# Shaping a minibinder for a DUF1795 protein

A lone tryptophan, set in a helix among arginines and glutamines, marks our site on a DUF1795 domain-containing protein from Agrococcus sp. SGAir0287. Every structure and binding outcome here is a computed prediction, with no laboratory measurement behind it.

The target, possibly one domain of the full protein: MAAAGPEPRGFTLLVPPSWRRFTADEAGRRSLEAALTERLRPHGRPDVEGLARSMVRAQWRRLEQQRAFAISMPIDPSIEGGTPISIVVMPWASRSGDLETDLRARVSSDVERIETEVGPVLRWIQEVAPSDEAGDAPSRHISYLFPFPIPDARRGALVRAAIVHPGVEEGGPALEAFTRLVDSIAETFRWRV

The starting binder, 63 residues long: MSEEEREEERERRRELLRDIAAVFAILYLLLVGISSGSEDAERVLELFRRAARIVEEEARKLD

The two are predicted to dock like this:
């Protein structure tokens, strides 16, 4: 039986200072569109600007369908080479009963339980193979499920990072360094109560 | 057209290609982060094919 305790009012997550956070709503969509079109505007190519807007809008509909809170990623090319990582935060709810049991039934990957200062966190990794379309690159998805800080929580926040790694050897030092960075970011997660 | 004007035109085209590639790379990172594989992903992938054709065309205009 769930005990009394305040439900969280939100969360915080610390990302590198060069990253931008876009809320999964119209304001976030407009902000990203503005950033991309501003970069393109000096070239006088309304066809390219229009395509970029269409791509943002199509993807924002997907982000909203997941009921995501936000996505964070580097978009400043002056950082050179950019970290090829994006992080989406979205709500998660058990379909039935215990949150961990439900999660382990729904994912095919090995789920690691990590005890942290904010409570138990469930972590798993999915390796995503490239597809033939658009020359897709392989990616590693790292997920962290943070239960609400109440007893027997059946809801929580899912933090999902994606690392795009074309031309990088699986298990190599670069991919593992990106994975450690994502782990470090996830360790900063805090509920706002 | 002078050689100086030709070099300036090539540099403008390089800047265009660089910015196009950067924008589409950011949008690709967004696609991967949202987790594709749904019907919605097919629409986004078609947009990326159009973007790839634009990049190829602009690259061909550079020597």
């Amino acid at each position: 039986m769930a005990a009394a305790g305040p439900e969280p009012r939100g969360f915080t997550l610390l990302v590198p200072p060069s990253w931008r956070r876009f809320t999964a709503d119209e304001a976030g969509r407009r902000s990203l569109e503005a950033a991309l079109t501003e970069r393109l505007r000096p070239h006088g190519r309304p066809d390219v600007e229009g395509l970029a807007r269409s791509m943002v809008r199509a993807q924002w509909r997907r982000l909203e369908q997941q009921r995501a809170f936000a996505i964070s990623m580097p978009i400043d090319p002056s950082i050179e080479g950019g970290t090829p990582i994006s992080i989406v935060v979205m709500p998660w709810a058990s379909r039935s009963g215990d949150l961990e049991t439900d999660l382990r039934a729904r994912v095919s990957s090995d789920v690691e339980r990590i005890e942290t200062e904010v409570g138990p966190v469930l972590r798993w990794i999915q390796e995503v193979a490239p597809s033939d379309e658009a020359g897709d690159a392989p990616s590693r998805h790292i997920s962290y499920l943070f239960p609400f800080p109440i007893p027997d929580a059946r809801r929580g926040a899912l933090v999902r990072a994606a690392i795009v790694h074309p031309g990088v050897e699986e298990g190599g030092p670069a991919l593992e360094a990106f994975t450690r960075l994502v782990d470090s970011i996830a360790e900063t997660f805090r509920w706002r109560v | 057209m002078s050689e100086e004007e030709r070099e300036e035109e090539r540099e403008r085209r390089r800047e265009l290609l660089r910015d196009i590639a950067a924008v589409f790379a950011i949008l690709y990172l967004l696609l991967v982060g949202i987790s594709s594989g749904s019907e919605d992903a097919e629409r986004v992938l078609e947009l990326f094919r159009r973007a790839a054709r634009i990049v190829e065309e602009e690259a061909r205009k550079l020597d």

That tryptophan is the target's W60. The binder meets the site with two helices and the loop between them. Each mutant is made from the running best, initially the starting binder, and compared with it. All changes are to the binder.

1. Problem: What does L16→D do in the first helix? Solution: Predicted affinity falls, and the starting binder stays. Leucine rests against the target's H43. Aspartate keeps that contact and adds a hydrogen bond, but the bond may not repay the loss of a nonpolar surface and the cost of pulling water off a charge.

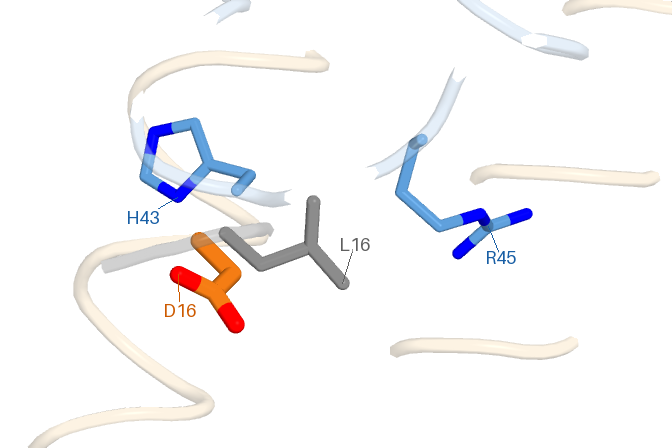
L16→D beside the target's H43 and R45, with the old side chain gray, the new one orange and target residues blue. Each close-up shows one of several predicted models, with close polar atoms joined by dashes; the text counts only contacts that most of the models share.

2. Problem: How does D40→E fare early in the second helix? Solution: It is computed to be favorable and becomes the running best. Aspartate forms a salt bridge with the target's R61 and leans on R62. Glutamate, one carbon longer, keeps the bridge and lies against both arginines, while the backbone of binder L31 gains a hydrogen bond to R62. The extra reach probably suits these long side chains.

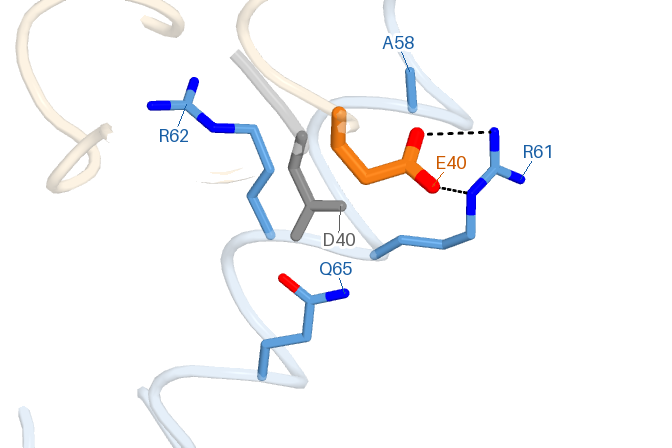
D40→E with the target's A58, R61, R62 and Q65.

3. Problem: What follows from L47→Q in the second helix? Solution: The mutant is expected to be a weaker binder and is set aside. Leucine covers the target's L51, S54 and M55. Glutamine hydrogen-bonds to S54 and still touches M55, but lets go of L51. A polar amide seems a poor trade on this mostly oily patch.

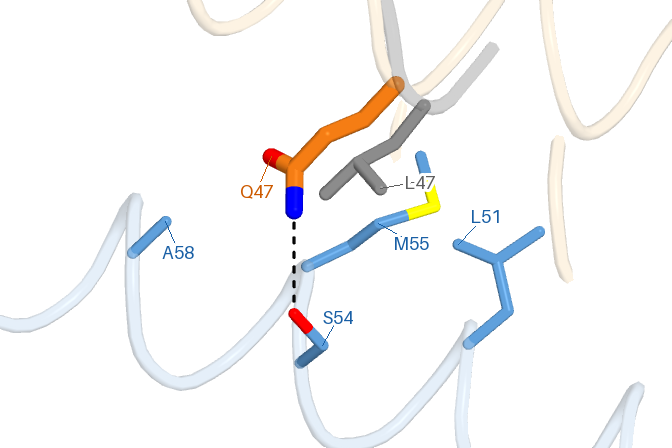
L47→Q with the target's L51, S54, M55 and A58.

4. Problem: What about A22→V and L47→I together, one in each helix? Solution: The pair ranks lower, so neither is kept. Valine retains alanine's contact with the target's R39 and adds P77, and isoleucine touches the same residues as leucine. Elsewhere, binder F24 loses the target's M55. Both new side chains branch close to the backbone, which helices tend to dislike, but their effects cannot be separated.

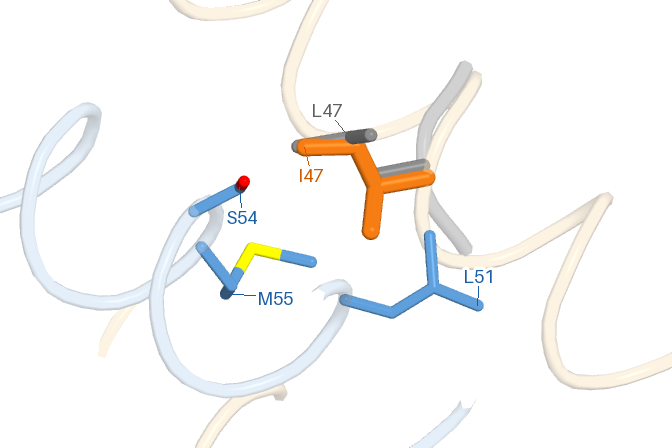
L47→I with the target's L51, S54 and M55.

5. Problem: How do F24→W and L27→I behave in the first helix? Solution: Predicted affinity falls sharply, and both are dropped. Tryptophan meets the target's L51, A52 and M55, as phenylalanine does. Isoleucine keeps leucine's neighbors, the target's L36, A52, M55 and V56, but the backbone hydrogen bond to Q59 disappears. Such similar contacts hardly explain the loss; either new shape might fit badly.

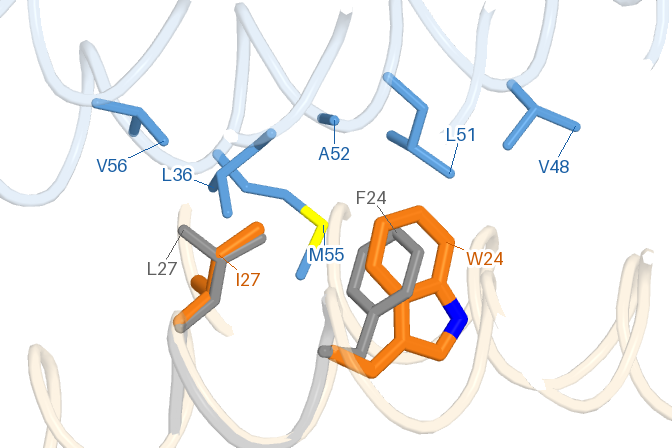
F24→W and L27→I with the target's L36, V48, L51, A52, M55 and V56.

6. Problem: What happens with L27→K? Solution: This mutant is expected to be a far weaker binder and is discarded. Leucine nestles among the target's nonpolar L36, A52, M55 and V56. With lysine, the prediction finds no reliable way to seat the binder, plausibly because a charge would be buried with nothing to balance it.

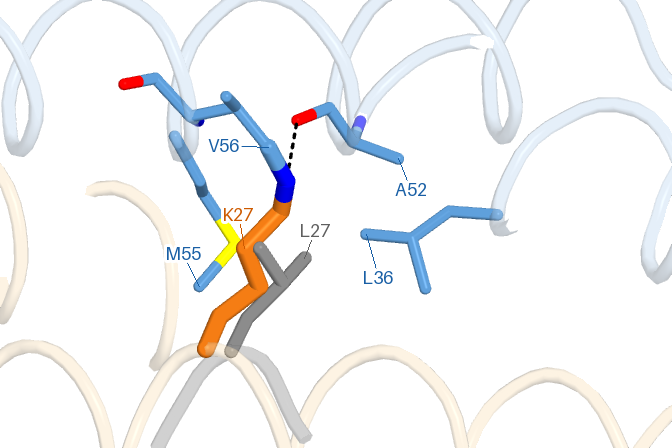
L27→K with the target's L36, A52, M55 and V56.

7. Problem: What comes of S38→G in the loop with L45→R in the second helix? Solution: Predicted affinity rises, and both join D40→E in the running best. Serine only grazes the target's R62 and Q65, and glycine makes no lasting contact. Leucine lies against the target's acidic D132 and E133, whereas arginine forms a salt bridge with D136. Matching that loop's charge is an appealing explanation, but glycine's flexibility may also help: binder S36 gains a backbone hydrogen bond to the target's R62.

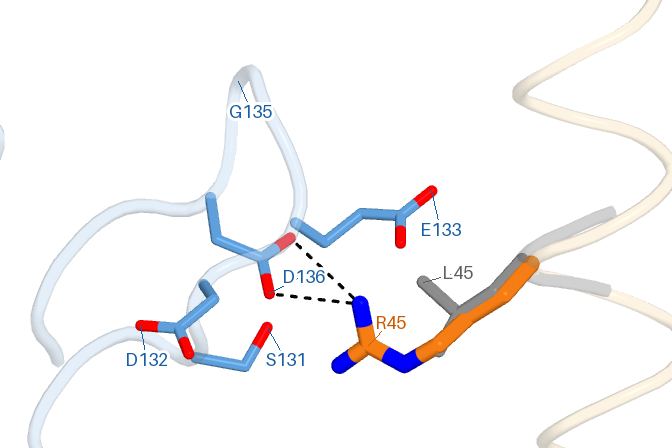
L45→R with the target's S131, D132, E133, G135 and D136.

8. Problem: What do G33→V and I34→L do where the first helix meets the loop? Solution: The mutant ranks about level, and the running best stands. Glycine hardly reaches the target's strands, while valine settles on S86, V88, R160, A161 and A162. Leucine keeps isoleucine's contacts with the target's R62 and L63, trading Q59 for Q66 and V88. Losses elsewhere, including binder V32's contact with the target's V164, may offset the additions.

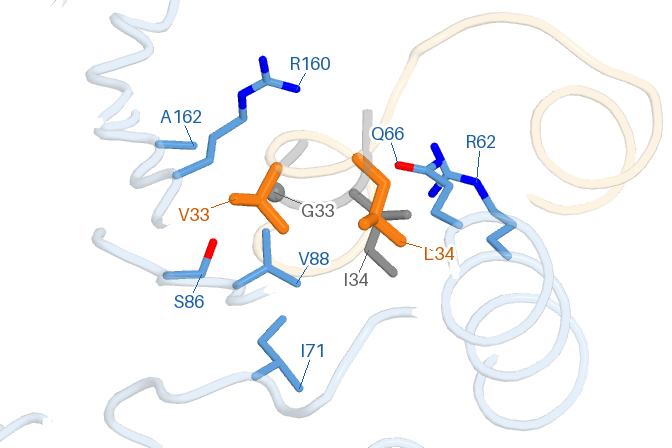
G33→V and I34→L with the target's R62, Q66, I71, S86, V88, R160 and A162.

9. Problem: What is the effect of E58→R late in the second helix? Solution: It is computed to be strongly unfavorable and is left behind. Glutamate forms a salt bridge with the target's R45, and arginine puts a positive charge beside it instead. The likely repulsion may unsettle the wider interface, since binder L27 also loses its hold on the target's V56 and Q59.

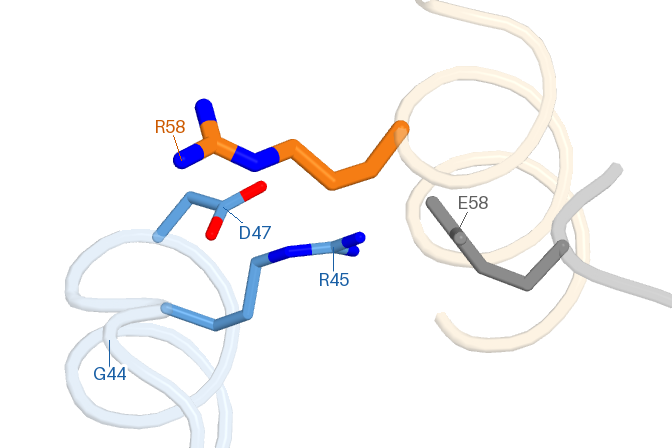
E58→R with the target's G44, R45 and D47, the old binder overlaid on the new pose.

10. Problem: How does L30→M play out in the first helix? Solution: Predicted affinity hardly moves, so leucine stays. Both residues fit against the target's Q59, W60, I71 and M73, and methionine also reaches L32. This pocket seems to accept either nonpolar chain.

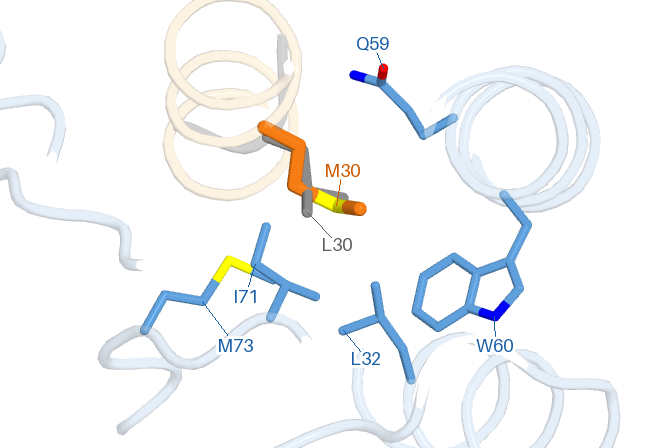
L30→M with the target's L32, Q59, W60, I71 and M73.

11. Problem: What does G33→V do alone? Solution: It ranks about the same as the running best and is not adopted. Valine again fills space that glycine leaves over the target's S86, V88 and A162, but binder L27 slips off the target's V56, and binder I34 off Q59. Together with mutant 8, this suggests that I34→L is also roughly neutral, at least beside valine.

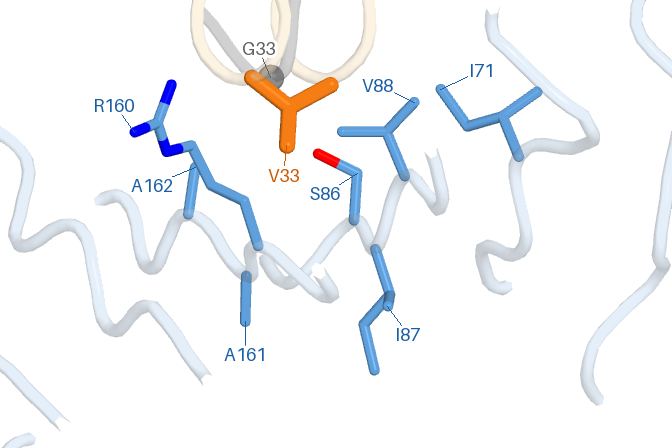
G33→V with the target's I71, S86, I87, V88, R160, A161 and A162.

12. Problem: Where does S36→F in the loop lead? Solution: Predicted affinity drops steeply, and serine is retained. Serine touches the target's Q66, and its backbone hydrogen-bonds to R62 and Q66. Phenylalanine gives up those bonds and lies against R62, E133 and A134. The bulky ring probably distorts the loop, and binder L29 and L30 lose contacts too.

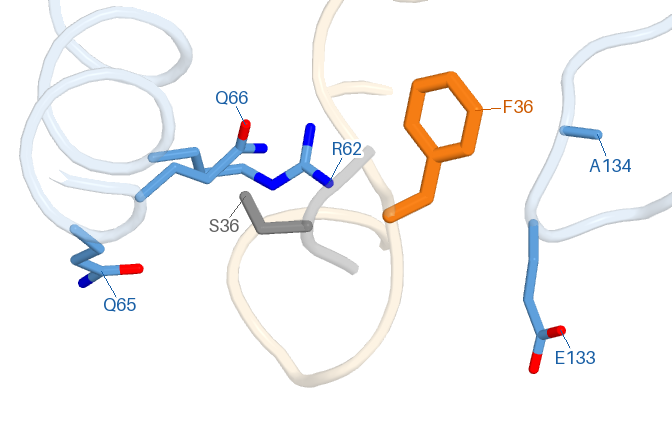
S36→F with the target's R62, Q65, Q66, E133 and A134.

13. Problem: What does E40→D, restoring the starting residue, do now? Solution: The mutant ranks lower, and glutamate stays. Aspartate still forms the salt bridge with the target's R61 but no longer lies along it, and binder L31 loses its backbone hydrogen bond to the target's R62. This mirrors mutant 2, suggesting that length matters even at equal charge.

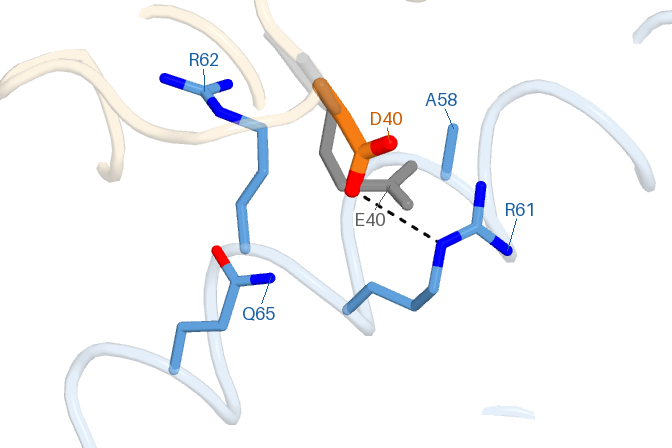
E40→D with the target's A58, R61, R62 and Q65.

14. Problem: How does L31→Y fare in the first helix? Solution: It is computed to be about neutral and is not carried forward. Tyrosine keeps leucine's backbone hydrogen bond to the target's R62 and adds side-chain contact with it. Meanwhile, the binder's R45 loses its bridge to the target's D136, perhaps cancelling any gain.

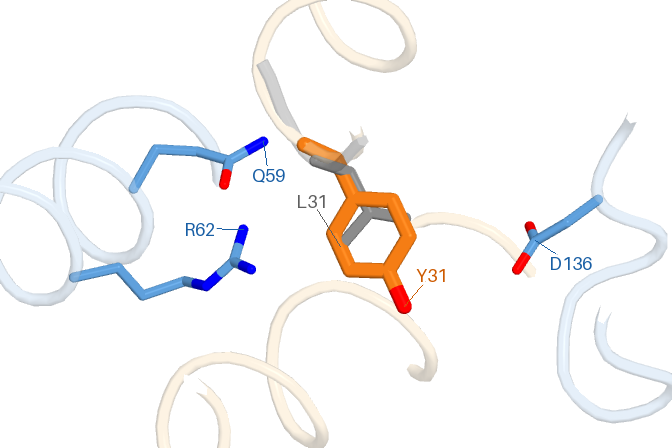
L31→Y with the target's Q59, R62 and D136.

15. Problem: What results from G33→E, ending the first helix, with E40→N in the second? Solution: The mutant is expected to be a much weaker binder, and neither change is kept. Where glycine has little contact, glutamate forms a salt bridge with the target's R160 and hydrogen bonds to S86 and A162. Asparagine trades the R61 salt bridge for a hydrogen bond to the target's A58 backbone, and binder L30 loses the target's I71 and M73. The lost bridge, a crowded charge at position 33, or both could be responsible.

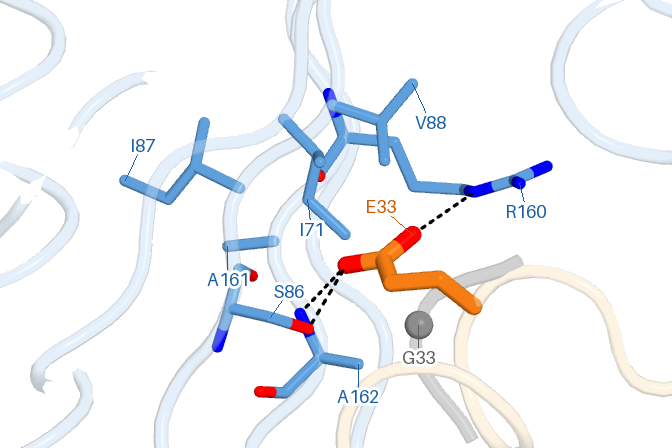
G33→E with the target's I71, S86, I87, V88, R160, A161 and A162.

The best design overall is mutant 7, carrying D40→E, S38→G and L45→R. It ranks far higher than the start, and its interface is predicted with confidence.

Its sequence: MSEEEREEERERRRELLRDIAAVFAILYLLLVGISSGGEEAERVRELFRRAARIVEEEARKLD

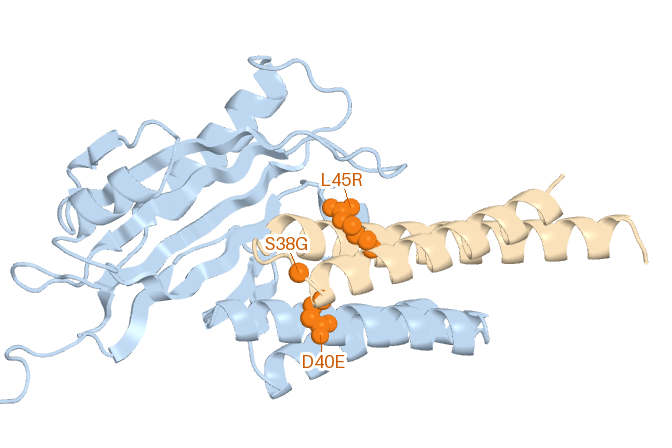
The final complex, with the target pale blue, the binder pale orange and the changed side chains as orange spheres.

## What this target wants

The predictions favor a nonpolar core, with binder V23, F24, L27 and L47 covering the target's helical surface around L36, L51 and M55. Leucine is the preferred residue among those tried at binder positions 16, 27 and 47, while leucine or methionine serves at 30, against the target's W60.

Around that core, they favor complementary charges: binder E40, rather than the shorter aspartate, for the target's R61, and binder E58 for the target's R45. Arginine at binder position 45, facing the acidic loop, is favored together with glycine at 38. Serine at 36 suits the loop's hydrogen bonds to the target's R62 and Q66.

They argue against polar replacements for those leucines, a positive charge at 58 and a bulky ring at 36. Extra contacts from valine at 33 or tyrosine at 31 bring no predicted gain.